Target, a bacterial DUF6883 domain-containing protein: MRLPNGENAIVDIRKLTEYCLNFDDLRGRHKARVFASALGITVANAAEFREQLLHVAATTESAVVGESDAFGQRYVIDFSWTTAEGTAPIRSTWIVLTDEENPRLTSCYVLKRRQDA

Starting design, a 93-residue minibinder: QKLSFEELEEIIKKVFLLYYSEKDFEIFIKAFKKLYEASGQEFKSASDLKKFAVKVIKSNEKLLELFAYDDNGPKIFKKFIKKLAKELGLSSQ

This is the structural model for those sequences.
Amino acid sequence: MRLPNGENAIVDIRKLTEYCLNFDDLRGRHKARVFASALGITVANAAEFREQLLHVAATTESAVVGESDAFGQRYVIDFSWTTAEGTAPIRSTWIVLTDEENPRLTSCYVLKRRQDA
Amino acid sequence: QKLSFEELEEIIKKVFLLYYSEKDFEIFIKAFKKLYEASGQEFKSASDLKKFAVKVIKSNEKLLELFAYDDNGPKIFKKFIKKLAKELGLSSQ
């Protein structure tokens, strides 16, 4: 499905620079290391990655409806991205907060175990 | 009758620290106080408390990270509200 109001999606750059791509953040540093090693994505090119996430949010037809809770309705968009370092699948997670209309990025990370059984 | 804010803060702190750090509590209570003073909110039920707490969390990106964006955040939020409502003597509506 399409992400509802995906053309108006919100990606706060600090979500990327302070958490998902931050090597010094205790919660996100493992995600940050995988982004760097698999795709060469770091805080140095966070703005380019933000634009890719916004593009995916606006154009995807493969969003999956997630759970609804006290904070709102959730969605998942998985996509592959190719950089000079390689190609890897990325999971991005989104929420439309209660009483709001536009989706916000909640998290993103490289899918490390695509097929391991 | 009605709890002073200091008494309310003490109860919130006790319940909050079951799930998150004191550093995170300082962020939460600062946002809570700002909105509480602006609205004059009184909680008639657990539902009122829940709606107010959602508003508090939505006002601050770090709180959104703890309660909404983290995979376990929504479950912890439910436990936090349930416990806090009980400590405040609020109905479970």
């Amino acid at each position: 499905m399409r992400l509802p109001n995906g053309e108006n999606a919100i990606v706060d750059i600090r979500k990327l620079t302070e958490y998902c791509l931050n090597f010094d953040d205790l919660r996100g540093r493992h995600k940050a290391r995988v982004f760097a090693s698999a795709l060469g994505i770091t805080v140095a090119n966070a703005a380019e990655f933000r634009e890719q996430l916004l593009h995916v949010a606006a154009t995807t037809e493969s969003a999956v409806v997630g759970e609804s809770d006290a904070f709102g309705q959730r969605y998942v968009i998985d996509f592959s991205w190719t950089t000079a370092e390689g190609t890897a699948p990325i999971r991005s997670t989104w929420i439309v907060l209660t009483d709001e209309e536009n989706p916000r990025l909640t998290s993103c990370y490289v899918l490390k175990r695509r097929q391991d059984a | 009758q009605k709890l002073s804010f200091e008494e309310l803060e003490e109860i919130i702190k006790k319940v909050f620290l079951l799930y998150y750090s004191e550093k995170d509590f300082e962020i939460f209570i600062k946002a809570f106080k700002k909105l509480y003073e602006a609205s004059g909110q009184e909680f008639k039920s657990a539902s009122d408390l829940k709606k107010f707490a959602v508003k508090v969390i939505k006002s601050n990106e770090k709180l959104l990270e703890l309660f909404a964006y983290d995979d376990n955040g929504p479950k912890i939020f439910k436990k936090f509200i349930k416990k806090l409502a009980k400590e405040l003597g609020l109905s479970s509506q």

The site on the target spanned strand residues Asp69, Arg74, Ile95, Leu97, Arg104, Leu105 and Thr106, with Lys15 and Tyr19 in helices. Loops supplied Asp12, Arg27, Ala70, Phe71, Thr98, Asp99 and Glu100. All structures and effects described here were computed, and none has experimental confirmation.

In the starting design, the binder's Val54 and Ile57 (helix 3), Phe67 and Ala68 (helix 4) and Phe77 (helix 5) gathered around the target's Phe71. Binder Lys58 hydrogen-bonded to the backbone of target Thr98, and the backbone of binder Ala68 to target Arg74. The binder's Glu65 formed a salt bridge with Lys15, its Glu61 lay near the like-charged Asp12, its Tyr69 rested on Ile95 and Thr106, and its Pro74 on Asp69. Each variant below was a single change to the binder, compared with the parent, meaning the best design up to that point.

The P74F variant was predicted to bind the target less avidly than the parent. Pro74, in helix 5, had rested against the target's Asp69. Phenylalanine kept that contact and reached the target's Ala70 and Phe71 too, while binder Glu65 gained a salt bridge with target Arg27. These added contacts do not explain the decline. Proline is compact and restricts the backbone, and that shape may have mattered more than extra surface. The change was not kept.

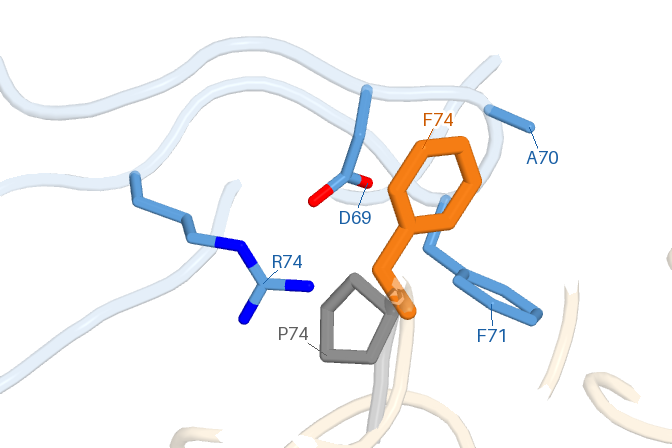
P74F, with the old side chain in gray, the new one in orange and the target's Asp69, Ala70, Phe71 and Arg74 in blue. Only one of the repeated predictions is pictured each time, with dashes for its possible hydrogen bonds; the discussion ignores those that don't recur across predictions.

Introducing K58Y lowered predicted binding. Lys58, in helix 3, had hydrogen-bonded to the backbone of the target's Thr98. Tyrosine also bonded to Thr98, and it lay against the target's Phe71 and bonded to its backbone. Again the contacts alone do not account for the result. One possibility is that a flexible, positive side chain suited the nearby acidic loop, which carries Asp99 and Glu100, better than a neutral ring did. Lysine stayed.

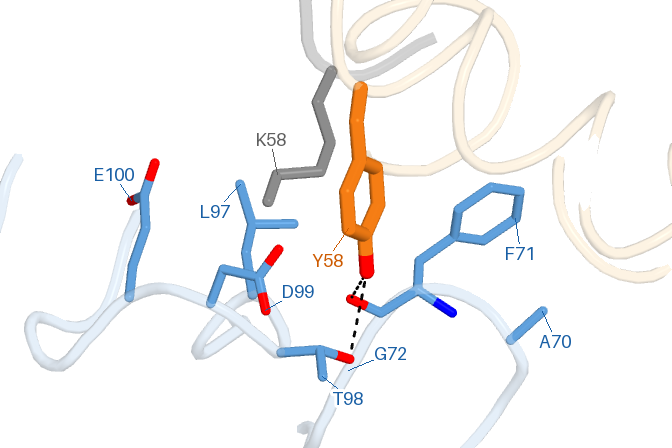
K58Y with target residues Ala70 to Gly72 and Leu97 to Glu100.

Binding after K50Q was predicted to be stronger. Lys50, in helix 3, had only grazed the target's Ala70, whereas glutamine settled against it. Alanine offers a small nonpolar surface and no charge to pair with, so a shorter, neutral side chain plausibly sat there more comfortably. This variant became the parent.

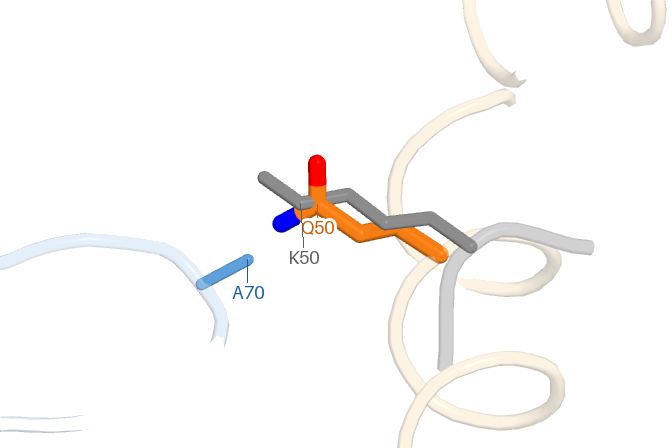
K50Q beside the target's Ala70.

With A68Q on the binder, predicted affinity fell far below the parent's. Ala68, in helix 4, had sat against the target's Phe71 while its backbone hydrogen-bonded to Arg74. Glutamine did neither and merely brushed Thr106, and the binder shifted on the target. Binder Lys58 lost a salt bridge that it made to Glu100 in the parent, Tyr69 came away from the target's Lys15, and Pro74 from Asp69. Alanine's small size probably let the backbone approach closely, leaving no room for a longer polar side chain. The change was dropped.

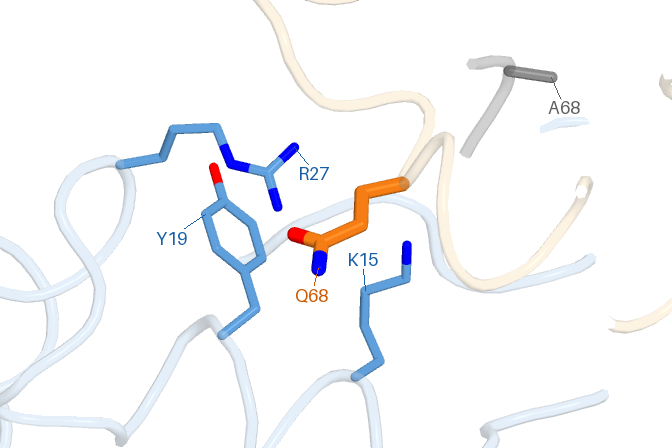
A68Q, with the old binder laid onto the new pose, and the target's Lys15, Tyr19 and Arg27.

The V54M variant was expected to bind less tightly than the parent. At this helix 3 position, valine and methionine both lay against the target's Ala70 and Phe71, so the differences appeared elsewhere. Binder Glu65 gained packing against Lys15, but the binder's Gln50 left Ala70, Lys58 lost its bridge to Glu100, and Tyr69 left Lys15. The longer methionine may have nudged its neighbors out of place where compact valine already fitted. Valine was retained.

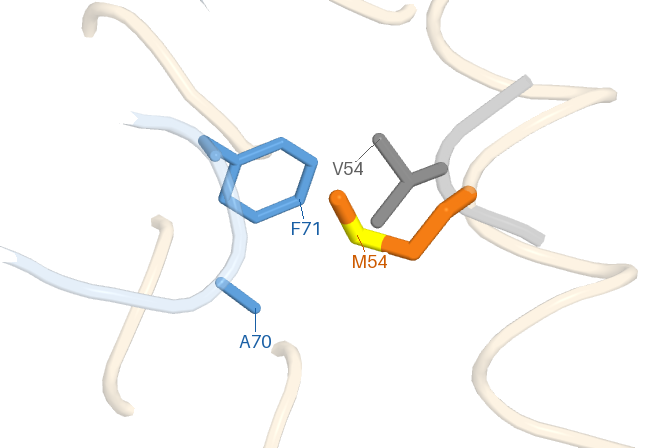
V54M with the target's Ala70 and Phe71.

Introducing P74E reduced modelled binding. Like proline, glutamate lay against the target's Asp69, and it also reached Phe71, but it brought a negative charge close to that aspartate. The binder's Gln50 and Phe77 both lost hold of Ala70, and its Lys58 lost the bridge to Glu100. Repulsion may have contributed, but neutral phenylalanine had also fared worse here, so loss of proline's small, rigid ring was the explanation that fitted both. Proline remained.

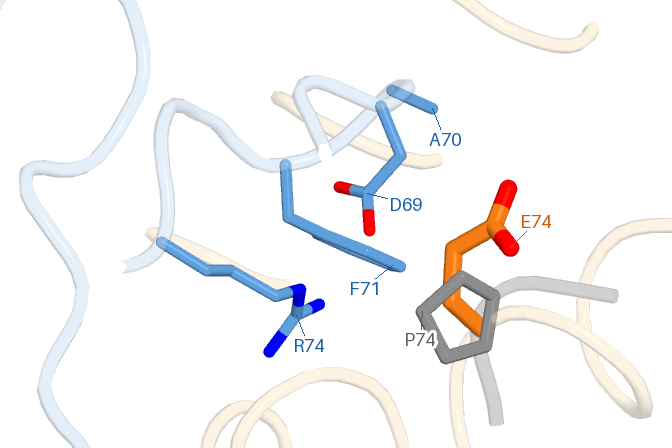
P74E with the target's Asp69, Ala70, Phe71 and Arg74.

Binding after F77E was computed to be weaker. Phe77, in helix 5, had covered the target's Ala70 and Phe71, and glutamate reached only Phe71. Also lost were the contacts from binder Gln50 to Ala70 and from Pro74 to Asp69, along with the bridge from Lys58 to Glu100. A carboxylate prefers water to a nonpolar patch, and it probably could not replace the ring's broad face. The parent was unchanged.

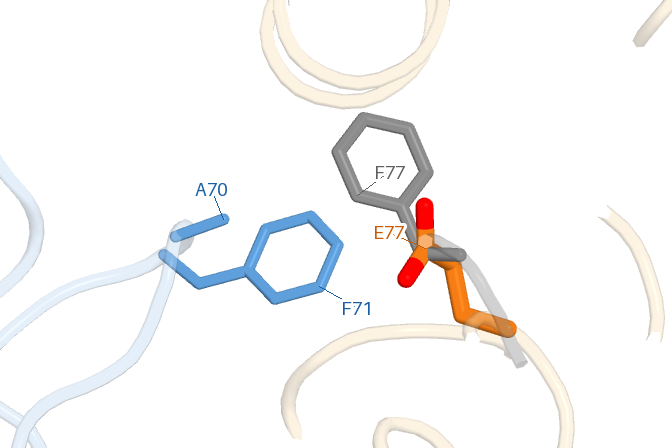
F77E next to the target's Ala70 and Phe71.

For L64P, predicted affinity decreased sharply relative to the parent. Leu64, in helix 4, had made a hydrophobic contact with the target's Leu97, while proline had no lasting contact with the target. Binder Lys58 switched its salt bridge from Glu100 to Asp99, Tyr69 left the target's Lys15, and Phe77 left Ala70. Proline lacks the backbone hydrogen that a helix needs, so it may have distorted helix 4 as well as removing the leucine pairing, and this variant could not separate the two effects. It was discarded.

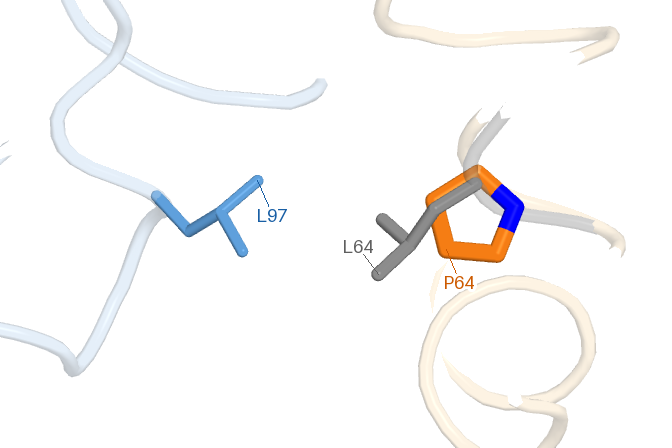
L64P and the target's Leu97.

The K58Y variant, this time made on the parent carrying Gln50, was predicted to bind far less avidly. In this parent, Lys58 lay along the target's Leu97 and Glu100, hydrogen-bonded to the Thr98 backbone and formed a salt bridge with Glu100. Tyrosine bonded to the backbones of Phe71 and Thr98 and rested on Phe71 and Leu97, but gave up Glu100 entirely. Lysine had more to lose in this background, which may be why the same change cost more than before. Lysine was kept.

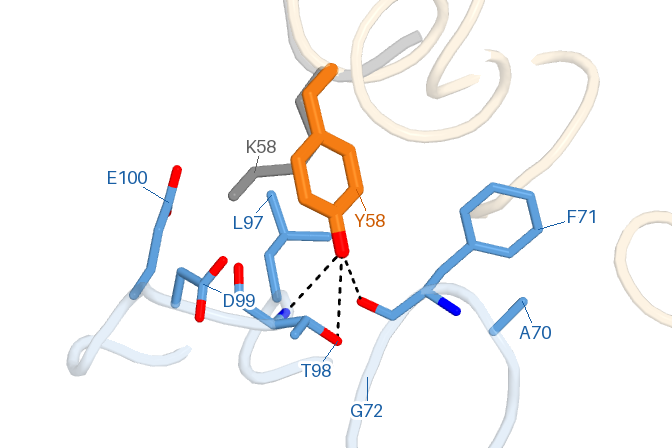
K58Y on the Gln50 parent, with the target's Ala70, Phe71 and Leu97 to Glu100.

Introducing D70S raised predicted binding. Binder position 70 lay in the loop after helix 4, and neither aspartate nor serine made a persistent contact with the target. The visible gain was at binder Glu65, which now lay against the target's Lys15 and Tyr19. The effect therefore seemed indirect: removing a charge or altering the loop's preferred shape may have let helix 4 seat better. This variant became the parent, carrying both Gln50 and Ser70.

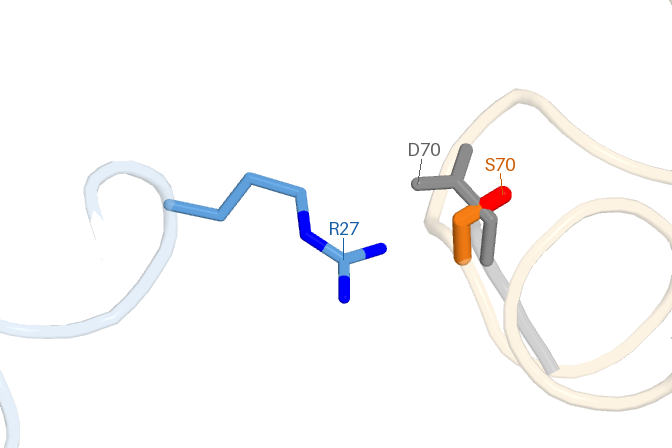
D70S with the target's Arg27.

Binding after F77V was predicted to be much weaker. Valine still touched the target's Phe71 but did not reach Ala70 as phenylalanine had. Binder Lys58 also lost its packing against Leu97 and Glu100, and its salt bridge with the latter. Since both glutamate and valine gave up Ala70, the position appeared to need the reach of a large ring, and nonpolar character alone was not enough. Phe77 stayed.

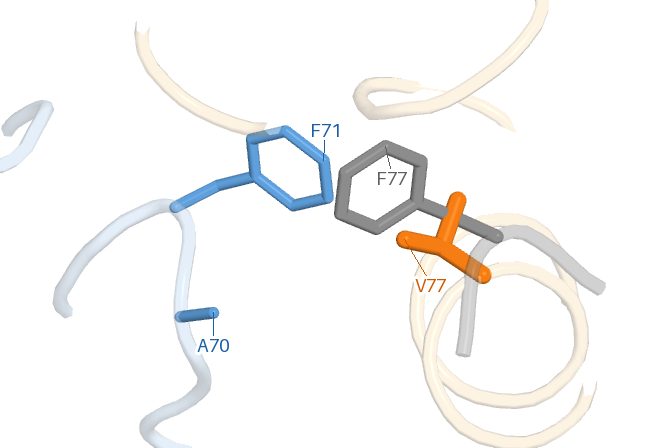
F77V with the target's Ala70 and Phe71.

With F67Y on the binder, modelled affinity dropped steeply. Phe67, in helix 4, had lain against the target's Phe71, and tyrosine scarcely touched it. The only chemical difference is a hydroxyl group, which needs both room and a hydrogen-bonding partner. The nonpolar cluster may have offered neither, pushing the ring out of position. The change was not carried forward.

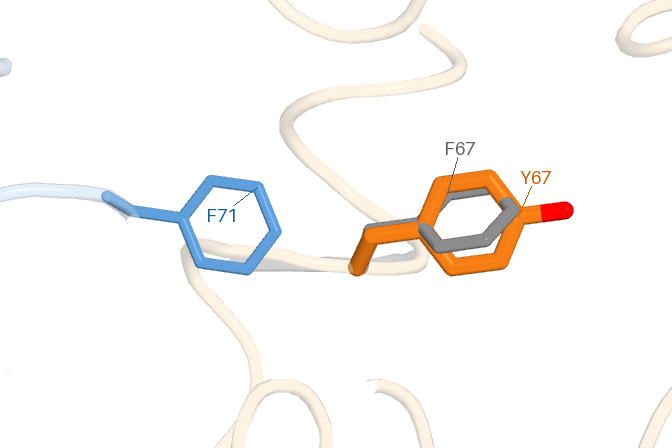
F67Y beside the target's Phe71.

The E61D variant was expected to bind about as well as the parent. Glu61, in helix 4, had formed a salt bridge with the target's Arg104 while lying near the like-charged Asp12. The shorter aspartate was still near Asp12 but paired with Arg14 instead. Trading one arginine for another apparently left the balance of charges much the same. With no clear gain, glutamate was retained.

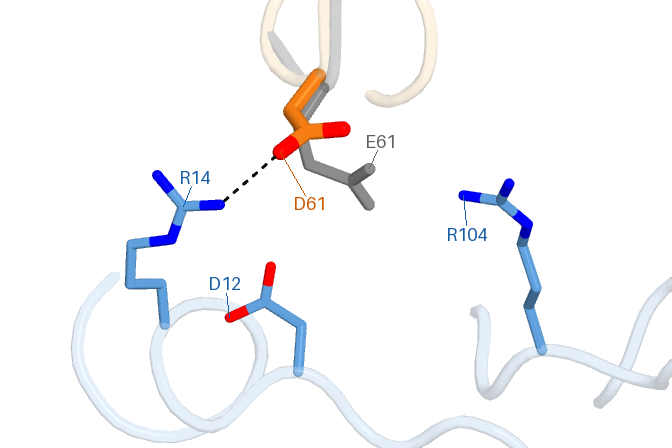
E61D among the target's Asp12, Arg14 and Arg104.

Introducing F67I greatly lowered predicted binding. Where Phe67 had rested on the target's Phe71, the isoleucine variant gave no reliable binding pose, so its contacts could not be interpreted. Isoleucine is nonpolar but branched, and lacks a flat aromatic face. Together with the tyrosine result, this suggested a space closely fitted to phenylalanine, which remained in place.

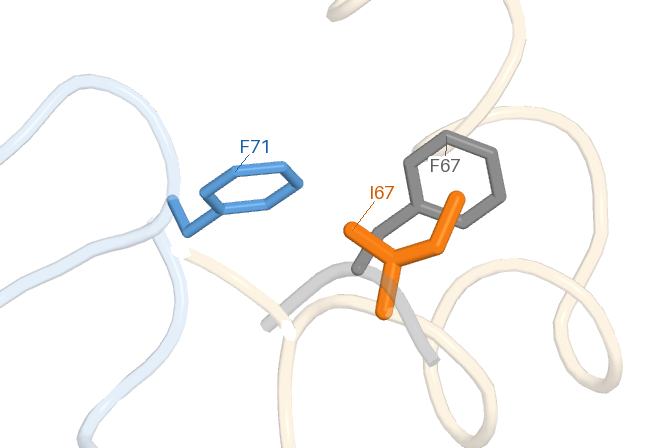
F67I with the target's Phe71.

Binding after E61K was computed to be weaker. Lysine turned the repulsion from the target's Asp12 into a salt bridge, but it lost glutamate's bridge to Arg104 and put a positive charge near Arg14. Binder Glu65 also lost its packing against Lys15. With two arginines beside the aspartate, this patch seemed to prefer an acid, consistent with the tolerance of E61D. The change was dropped.

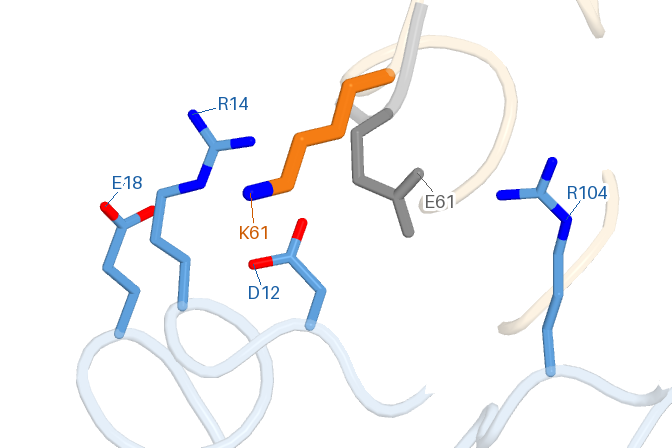
E61K with the target's Asp12, Arg14, Glu18 and Arg104.

For I57Y, predicted affinity was far lower than the parent's. At this helix 3 position, isoleucine and tyrosine both lay against the target's Phe71. With tyrosine present, however, binder Phe67 lost its own contact with Phe71, and Glu65 came away from the target's Tyr19. The bulkier ring probably crowded the cluster and displaced a neighbor. Isoleucine was kept.

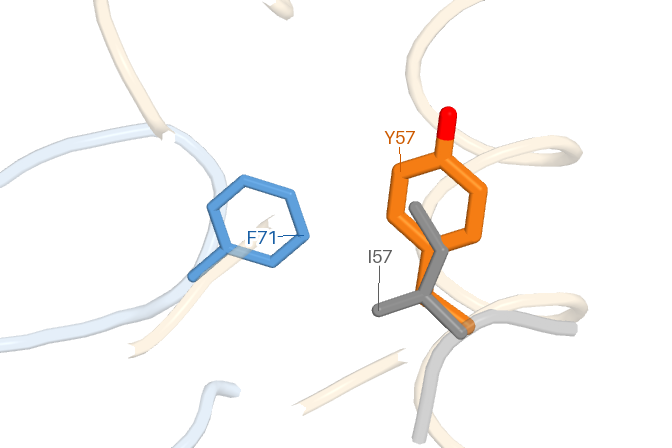
I57Y against the target's Phe71.

The best design overall carried K50Q and D70S. It was predicted to bind far better than the starting design, and its interface was modelled with confidence.

Final design: QKLSFEELEEIIKKVFLLYYSEKDFEIFIKAFKKLYEASGQEFKSASDLQKFAVKVIKSNEKLLELFAYSDNGPKIFKKFIKKLAKELGLSSQ

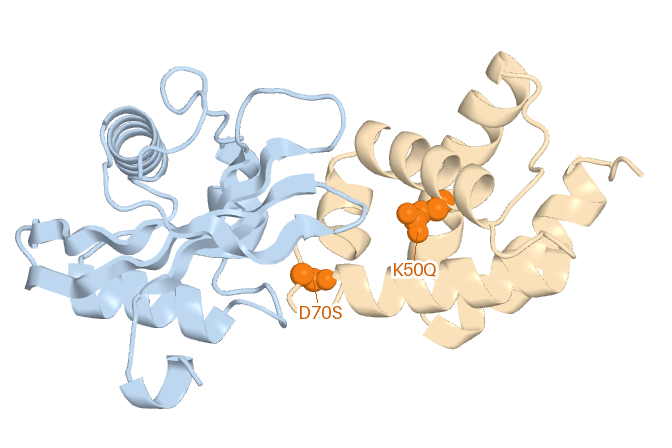
The final complex, with the target in pale blue, the binder in pale orange and the side chains changed by K50Q and D70S as orange spheres.

Taken together, the predictions favored a closely fitted nonpolar cluster around the target's Ala70 and Phe71. On the binder, this meant compact aliphatic side chains at Val54 and Ile57, phenylalanine at 67 and 77, and a small Ala68 whose backbone could reach target Arg74. At the rim, they favored neutral Gln50 against the target's Ala70, Pro74 against Asp69 and Leu64 against Leu97. Among charged binder residues, they favored Lys58 facing the target's Thr98 and Glu100, and either acid at 61 facing Arg104 or Arg14. Binder Glu65 against Lys15 and Tyr19, and Tyr69 against Thr106, completed the interface but were never varied. Serine was preferred to aspartate at binder position 70, despite having no steady contact of its own.

The predictions disfavored added bulk or polar groups in the Phe71 cluster, smaller replacements for its rings, proline at 64 within helix 4, loss of the positive charge at 58 and reversal of the charge at 61. A side chain that touched more of the target was not necessarily favored, particularly when its neighbors lost contacts in exchange.